The target is the biotin carboxyl carrier protein of acetyl-CoA carboxylase from Pseudomonas.

Target sequence: MAHVQAMPSADQIYVVASMGGVIYLKPSPTEEVFAALGKQVVEGQTLAMIEAMKLFNPIEAEFDCEILEILVKDGDDIERGAPIYRVKRVAYV

Starting binder sequence: SKKEAKELIEEFLDNIDEGKKFETPEEFMEYYDFVSDLMDIADKFKSKYAKKFLKEARDLRFVIFWVAKNPKRKKALEKTIKLVKKKLEKLVKQ

Structure prediction before any mutation:
Amino acid sequence: MAHVQAMPSADQIYVVASMGGVIYLKPSPTEEVFAALGKQVVEGQTLAMIEAMKLFNPIEAEFDCEILEILVKDGDDIERGAPIYRVKRVAYV
Amino acid sequence: SKKEAKELIEEFLDNIDEGKKFETPEEFMEYYDFVSDLMDIADKFKSKYAKKFLKEARDLRFVIFWVAKNPKRKKALEKTIKLVKKKLEKLVKQ
Repeated sequence: MAHVQAMPSADQIYVVASMGGVIYLKPSPTEEVFAALGKQVVEGQTLAMIEAMKLFNPIEAEFDCEILEILVKDGDDIERGAPIYRVKRVAYV
Repeated sequence: SKKEAKELIEEFLDNIDEGKKFETPEEFMEYYDFVSDLMDIADKFKSKYAKKFLKEARDLRFVIFWVAKNPKRKKALEKTIKLVKKKLEKLVKQ
């Protein structure tokens, strides 16, 4: 499960890597990303997968949010704590 | 060496289409293990061919894992096999 860093404002929330490994932003090389820039995602939705030691661990949204920025590339080697997405909470209006 | 890496890629290519026959999670995880075993061997080589193979095999292995958990994704596996096969066939002809 992804960590959410401190939230001084609605658009300063980062989804960070829970572990190091290779990140997958797509379900396959021929498909679209799990979470496209500008899209709203719901709590529990898979945003990425991290592979380490032949094990895959999902990164899931911890709350309903909108993807403001994608901070890594598909297939990157990333470290624990690396920011993956910048997001904002989806507010009811 | 180059020769060893090419022989490994050819073994992979000879068996890559077996994934199209599988239906059960257990069968998909056996396929996953096959790919993993070849990746472990390739990881010992210091060759551009081995590095290219590792990249393509990693992509396929992830798709296999995903299909094992969600069999509705079998078409995505078939598309990935086609893509990886094309790239690696080109690679071994160099």

All structures and binding outcomes here are computational estimates, and none has been measured.

The first round changes the binder's lysine 20 to methionine, tyrosine 32 to methionine and phenylalanine 62 to leucine, yielding a binder predicted to be tighter. On helix 3, Leu62 covers the same target residues as the ring did: Tyr24, Pro27, Met49 and Phe56. On helix 2, Met32 only grazes Phe56 and gives up a hydrogen bond to the target's Lys54 backbone, which the binder's Arg61 takes over. Position 20 makes no lasting contact. No substitution can be credited alone, and all three enter the working design.

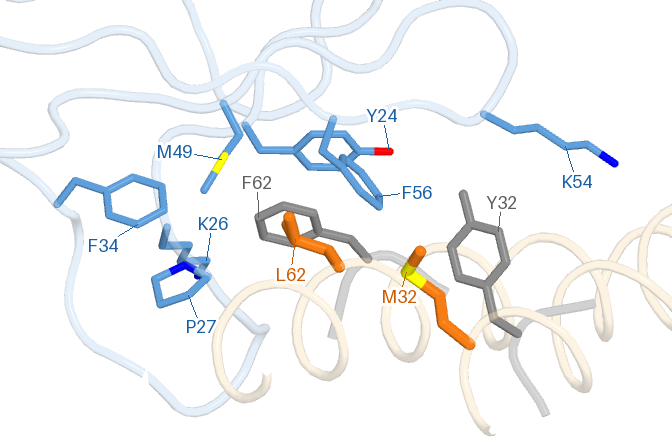
Phenylalanine 62 to leucine and tyrosine 32 to methionine, with old side chains gray, new ones orange and target residues, including Tyr24, Met49 and Phe56, blue. These views use one predicted model apiece and draw its polar contacts as dashes; the text counts only contacts that most of the models share.

For phenylalanine 65 to leucine, predicted binding moves sharply downward. Phe65 lies against the target's Met49 and Phe56, and with leucine the binder cannot be placed reliably. Hydrophobicity alone seems insufficient here without the reach and flat face of a ring. Phe65 stays.

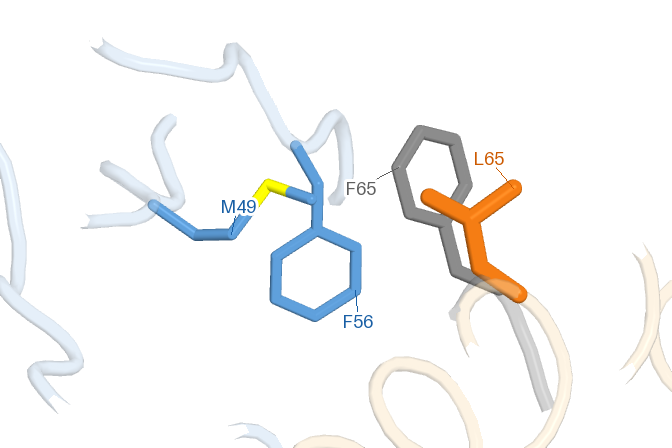
Phenylalanine 65 to leucine, beside the target's Met49 and Phe56.

Given leucine 62 to asparagine, the variant is expected to fall far short of the working design. No convincing complex emerges. Asparagine is close to leucine in size, so the likely cost is burying a polar amide among the target's Tyr24, Pro27, Met49 and Phe56. Leu62 is retained.

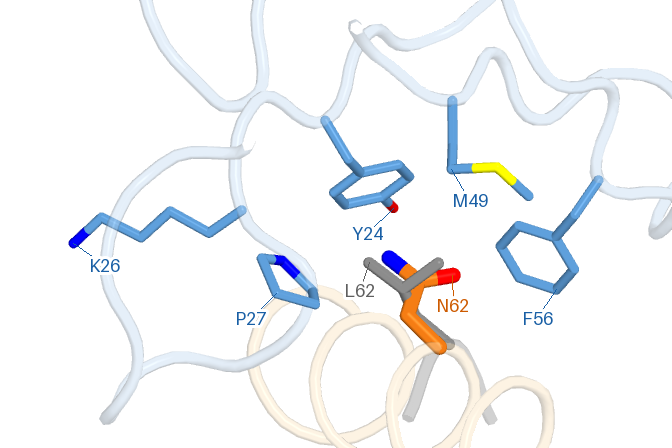
Leucine 62 to asparagine, among the target's Tyr24, Pro27, Met49 and Phe56.

Changing valine 63 to alanine increases the modelled affinity. Valine rests on the target's Ser28, whereas alanine just brushes Pro27. The binder's Thr80 now meets the target's Pro29, and its Arg73 pairs with Glu31, so trimming the side chain may let this target loop settle more comfortably. Ala63 is carried forward.

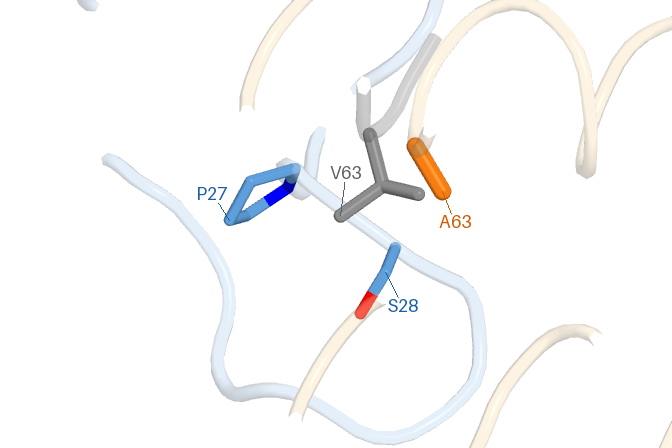
Valine 63 to alanine, near the target's Pro27 and Ser28.

With proline 71 changed to leucine, predicted affinity holds about steady. Neither residue engages the target from this binder loop, and the working design keeps proline.

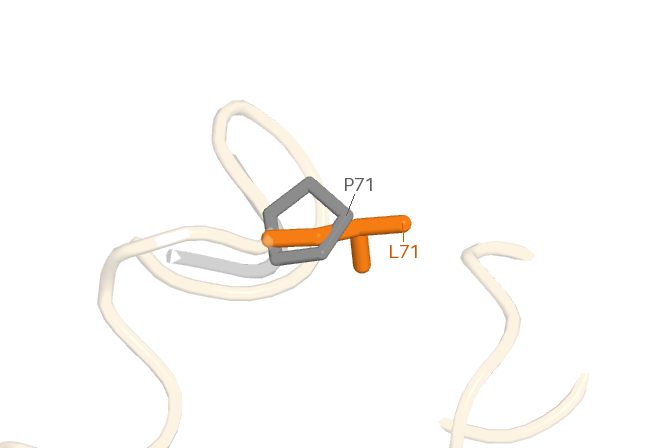
Proline 71 to leucine, with no target residue near enough to show.

The next round combines arginine 61 to glutamine, tryptophan 66 to valine and leucine 83 to tyrosine, yielding a far looser binder in the prediction. In the working design, Arg61 pairs with the target's Glu51 and bonds to the Lys54 backbone, Trp66 spans Pro27, Phe34 and Met49, and Leu83 sits on Pro29. The variant has no dependable placement and is dropped. Losing both the charge and the broad indole is a plausible cause, though neither is isolated.

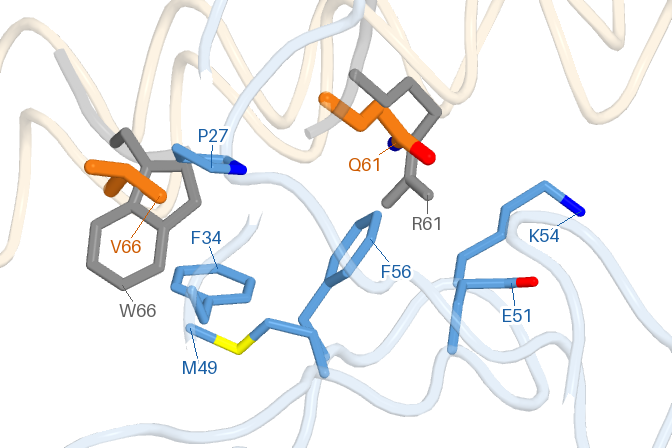
Arginine 61 to glutamine and tryptophan 66 to valine, facing the target's Phe34, Met49, Glu51 and Lys54.

For aspartate 40 to glutamate, isoleucine 64 to alanine and phenylalanine 65 to valine, computed binding heads steeply downward. Asp40 normally forms a salt bridge with the target's Lys54, while Ile64 has no regular partner there. The bound arrangement becomes uncertain, as it did when leucine replaced Phe65, so removing that ring could be explanation enough. None is kept.

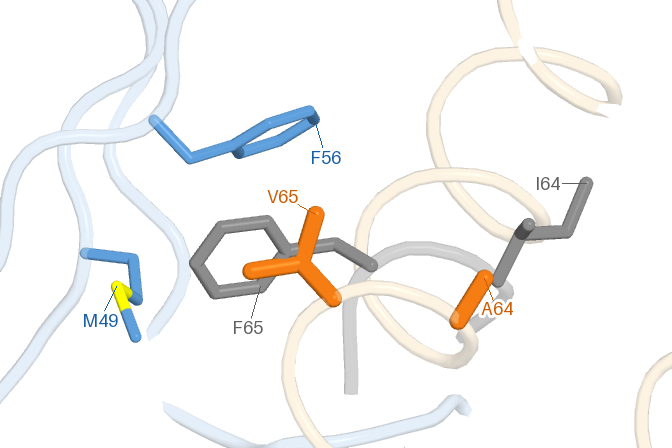
Phenylalanine 65 to valine and isoleucine 64 to alanine, with the target's Met49 and Phe56.

Given arginine 58 to histidine, alanine 63 to serine and arginine 73 to glutamate, binding is expected to trail the working design badly. His58 gains hydrogen bonds to the target's Tyr24 and Glu51, which arginine only skimmed, and Ser63 lightly touches Pro27 and Ser28. Glu73, however, replaces a salt bridge to the target's Glu31 with a close pair of negative charges. That repulsion may outweigh the new bonds, and the set is discarded.

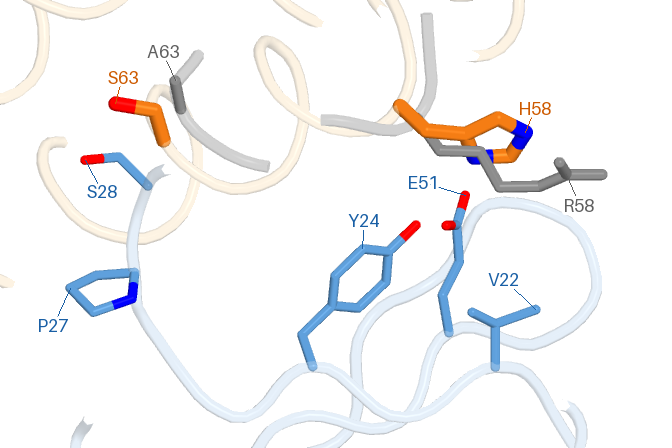
Arginine 58 to histidine and alanine 63 to serine, near the target's Tyr24, Pro27, Ser28 and Glu51.

On its own, leucine 83 to tyrosine increases predicted affinity. From helix 4, leucine reaches only the target's Pro29, while tyrosine covers Thr30 as well. Aromatic rings often stack well on proline, which may contribute. Tyr83 joins the working design, and its earlier companions, Gln61 and Val66, become the likelier source of that round's loss.

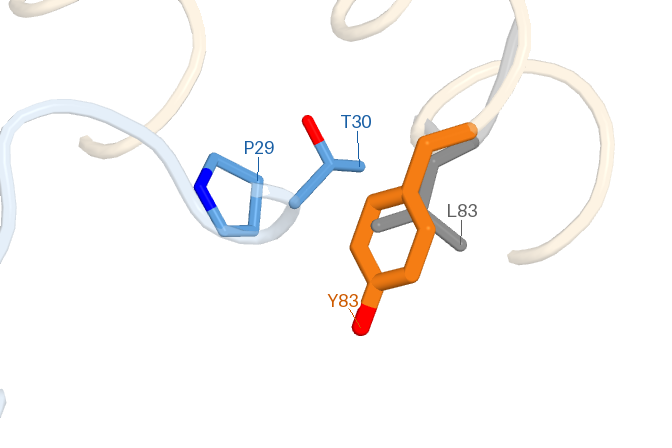
Leucine 83 to tyrosine, beside the target's Pro29 and Thr30.

With glutamate 10 to lysine, leucine 77 to valine and lysine 90 to glutamate introduced, modelled affinity falls a long way. None of these positions holds a contact with the target before or after, so the interface does not explain the result. All three are left behind.

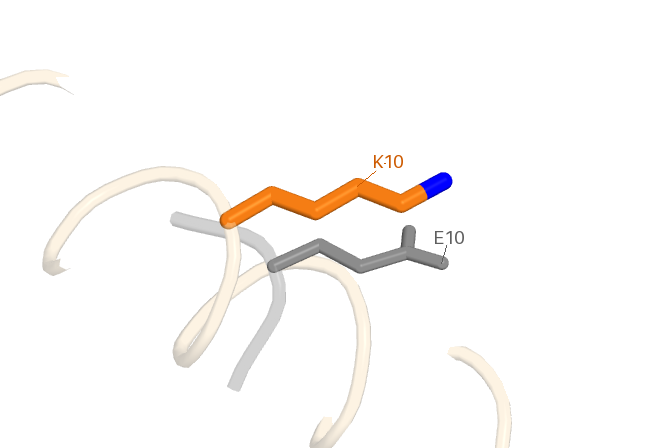
Glutamate 10 to lysine, with no target residue within drawing range.

Phenylalanine 65 to tyrosine yields a binder predicted to be roughly equivalent to the working design. Tyrosine lies on the target's Met49 and Phe56 just as phenylalanine does, supporting the idea that the ring is what matters. The working design is unchanged.

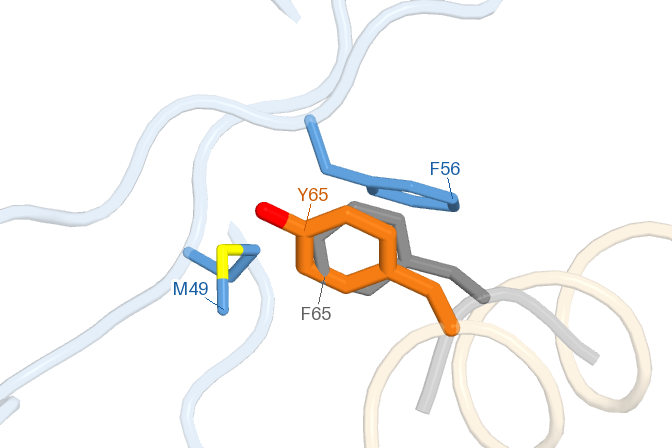
Phenylalanine 65 to tyrosine, against the target's Met49 and Phe56.

For methionine 32 to glutamine, phenylalanine 65 to tyrosine and tyrosine 83 to leucine, the predicted direction of binding is downward. Gln32 grazes the target's Phe56 as methionine did, and Tyr65 preserves the ring's contacts, but Leu83 lets go of Thr30. Undoing the earlier gain at position 83 is the simplest reading, although glutamine may contribute. The variant is set aside.

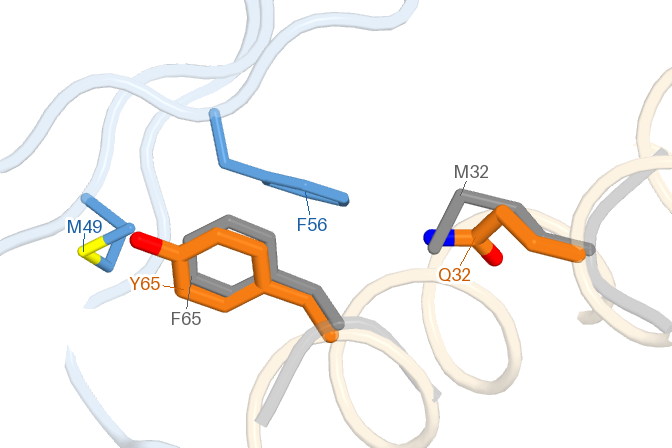
Phenylalanine 65 to tyrosine and methionine 32 to glutamine, with the target's Met49 and Phe56.

Given glutamate 89 to lysine, the variant is expected to bind about as well as the working design. Neither side chain has a stable partner on the target. Contacts shuffle along the target loop from Ser28 to Glu31 with no evident net benefit, and Glu89 stays.

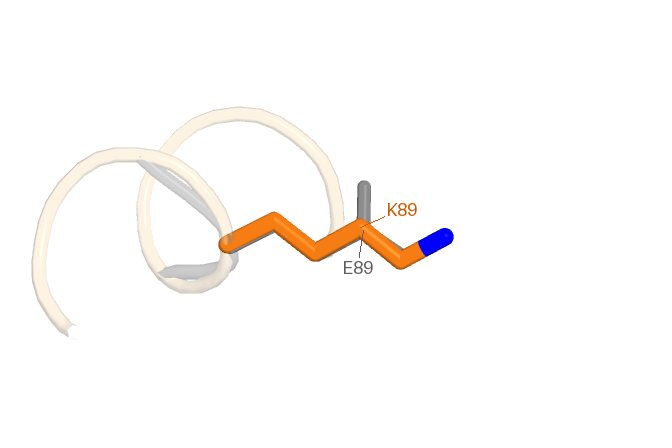
Glutamate 89 to lysine, with the old binder laid onto the new pose and no target residue close enough to draw.

Together, aspartate 40 to tryptophan, arginine 61 to tyrosine and tryptophan 66 to alanine greatly decrease computed affinity. They remove the charges that pair with the target's Lys54 and Glu51, along with the indole covering Pro27, Phe34 and Met49. No trustworthy binding mode remains, and the losses cannot be separated. The original residues stay.

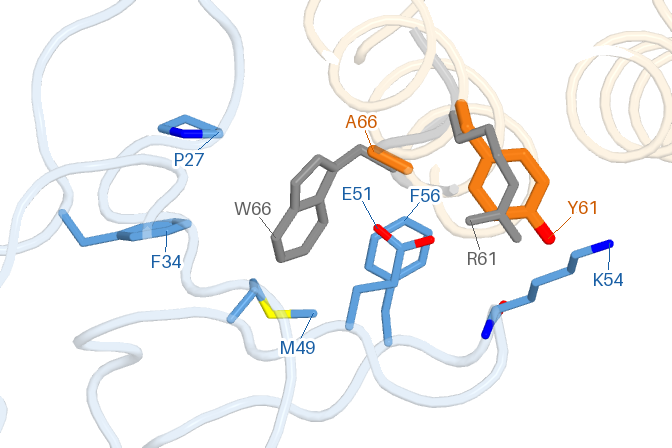
Arginine 61 to tyrosine and tryptophan 66 to alanine, laid onto the earlier design's pose near the target's Phe34, Met49, Glu51 and Lys54.

With serine 36 to alanine, aspartate 59 to arginine and phenylalanine 65 to tyrosine introduced, predicted affinity rises. Asp59 sat close to the target's Asp74, and arginine turns that repulsion into a salt bridge while keeping Pro29 and adding Tyr24. The binder's Ala36 and Met39 close against the target's Lys54, although Arg61 loses its pairing with Glu51. Since Tyr65 alone was neutral, the gain probably comes from the charge reversal, the packing around Lys54, or both. All three are adopted.

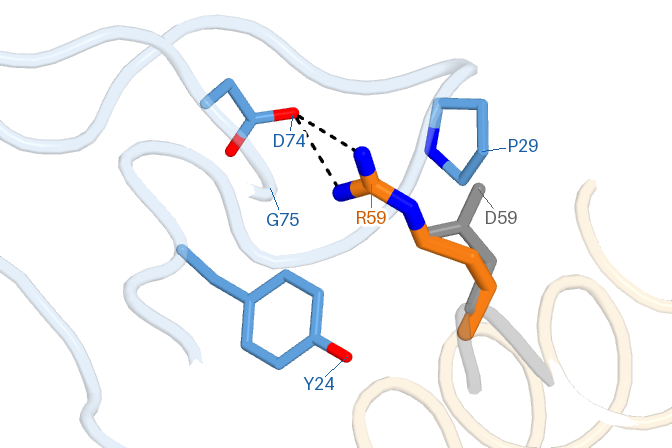
Aspartate 59 to arginine, near the target's Tyr24, Pro29 and Asp74.

Arginine 61 to leucine yields a binder modelled as much looser. Leucine lies against the target's Lys54 and Phe56, but its side chain cannot donate arginine's hydrogen bond to the Lys54 backbone. The binder's Met32 also slips off Phe56. Packing apparently cannot replace that polar anchor, so Arg61 remains.

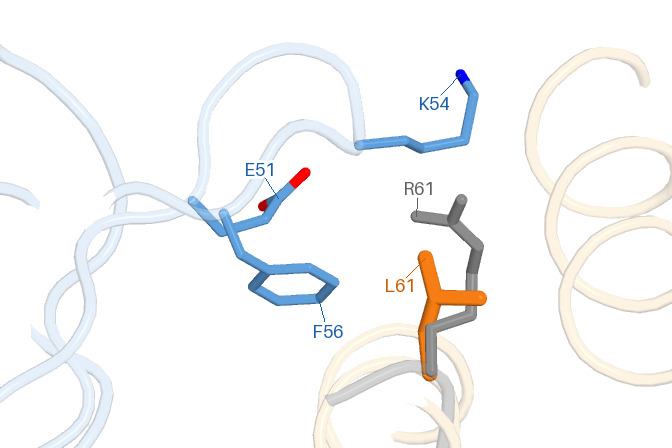
Arginine 61 to leucine, beside the target's Glu51, Lys54 and Phe56.

For leucine 62 to isoleucine, predicted binding turns strongly downward. Isoleucine keeps the target's Tyr24, Pro27 and Phe56 but misses Met49, and the binder's Arg59 loses both Tyr24 and Asp74. The two residues are isomers, so branching nearer the backbone probably spoils the fit. Leucine is kept.

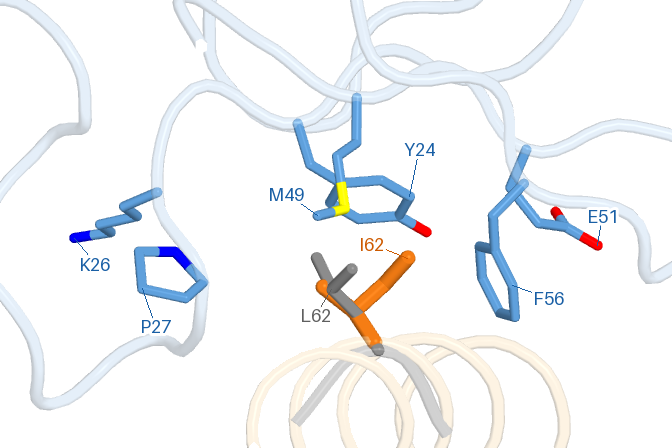
Leucine 62 to isoleucine, among the target's Tyr24, Pro27, Met49 and Phe56.

Given alanine 76 to glutamine, the variant is expected to roughly equal the working design. Both residues rest against the target's Glu31, and the longer side chain finds no new partner. Ala76 stays.

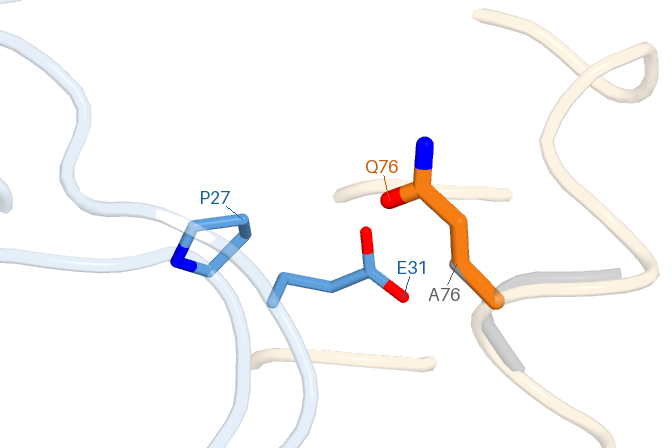
Alanine 76 to glutamine, near the target's Pro27 and Glu31.

The best design overall is the one formed when Ala36, Arg59 and Tyr65 join Met20, Met32, Leu62, Ala63 and Tyr83. Its interface is confidently modelled, and it is predicted to bind far better than the starting binder.

Final sequence: SKKEAKELIEEFLDNIDEGMKFETPEEFMEYMDFVADLMDIADKFKSKYAKKFLKEARRLRLAIYWVAKNPKRKKALEKTIKYVKKKLEKLVKQ

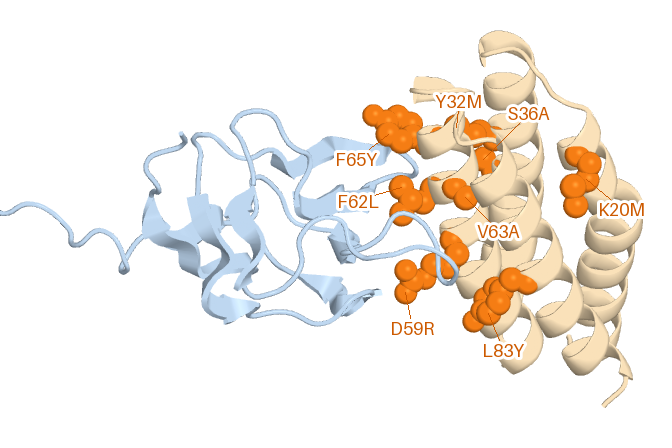
The whole final complex, with the target pale blue, the binder pale orange and side chains that differ from the start as orange spheres.

The predictions favor a binder whose helix 3 closely fits the nonpolar surface around the target's Met49 and Phe56. Position 62 does best with leucine, while polar asparagine and beta-branched isoleucine are both costly. Position 65 wants a ring, either phenylalanine or tyrosine, and position 63 prefers alanine to valine. Trp66 extends the packing to the target's Phe34 and looks worth preserving, though it is only ever replaced alongside other residues.

Around that core, the predictions favor Arg61 bonding to the target's Lys54 backbone and Tyr83 lying across Pro29 and Thr30. With less certainty, because the evidence comes from combined substitutions, they favor Ala36 and Asp40 at the target's Lys54, and Arg59 opposite its Asp74. The things to avoid are stripping the core of its rings, trading the Arg61 hydrogen bond for packing alone and, probably, placing acidic side chains beside the target's Glu31 or Asp74.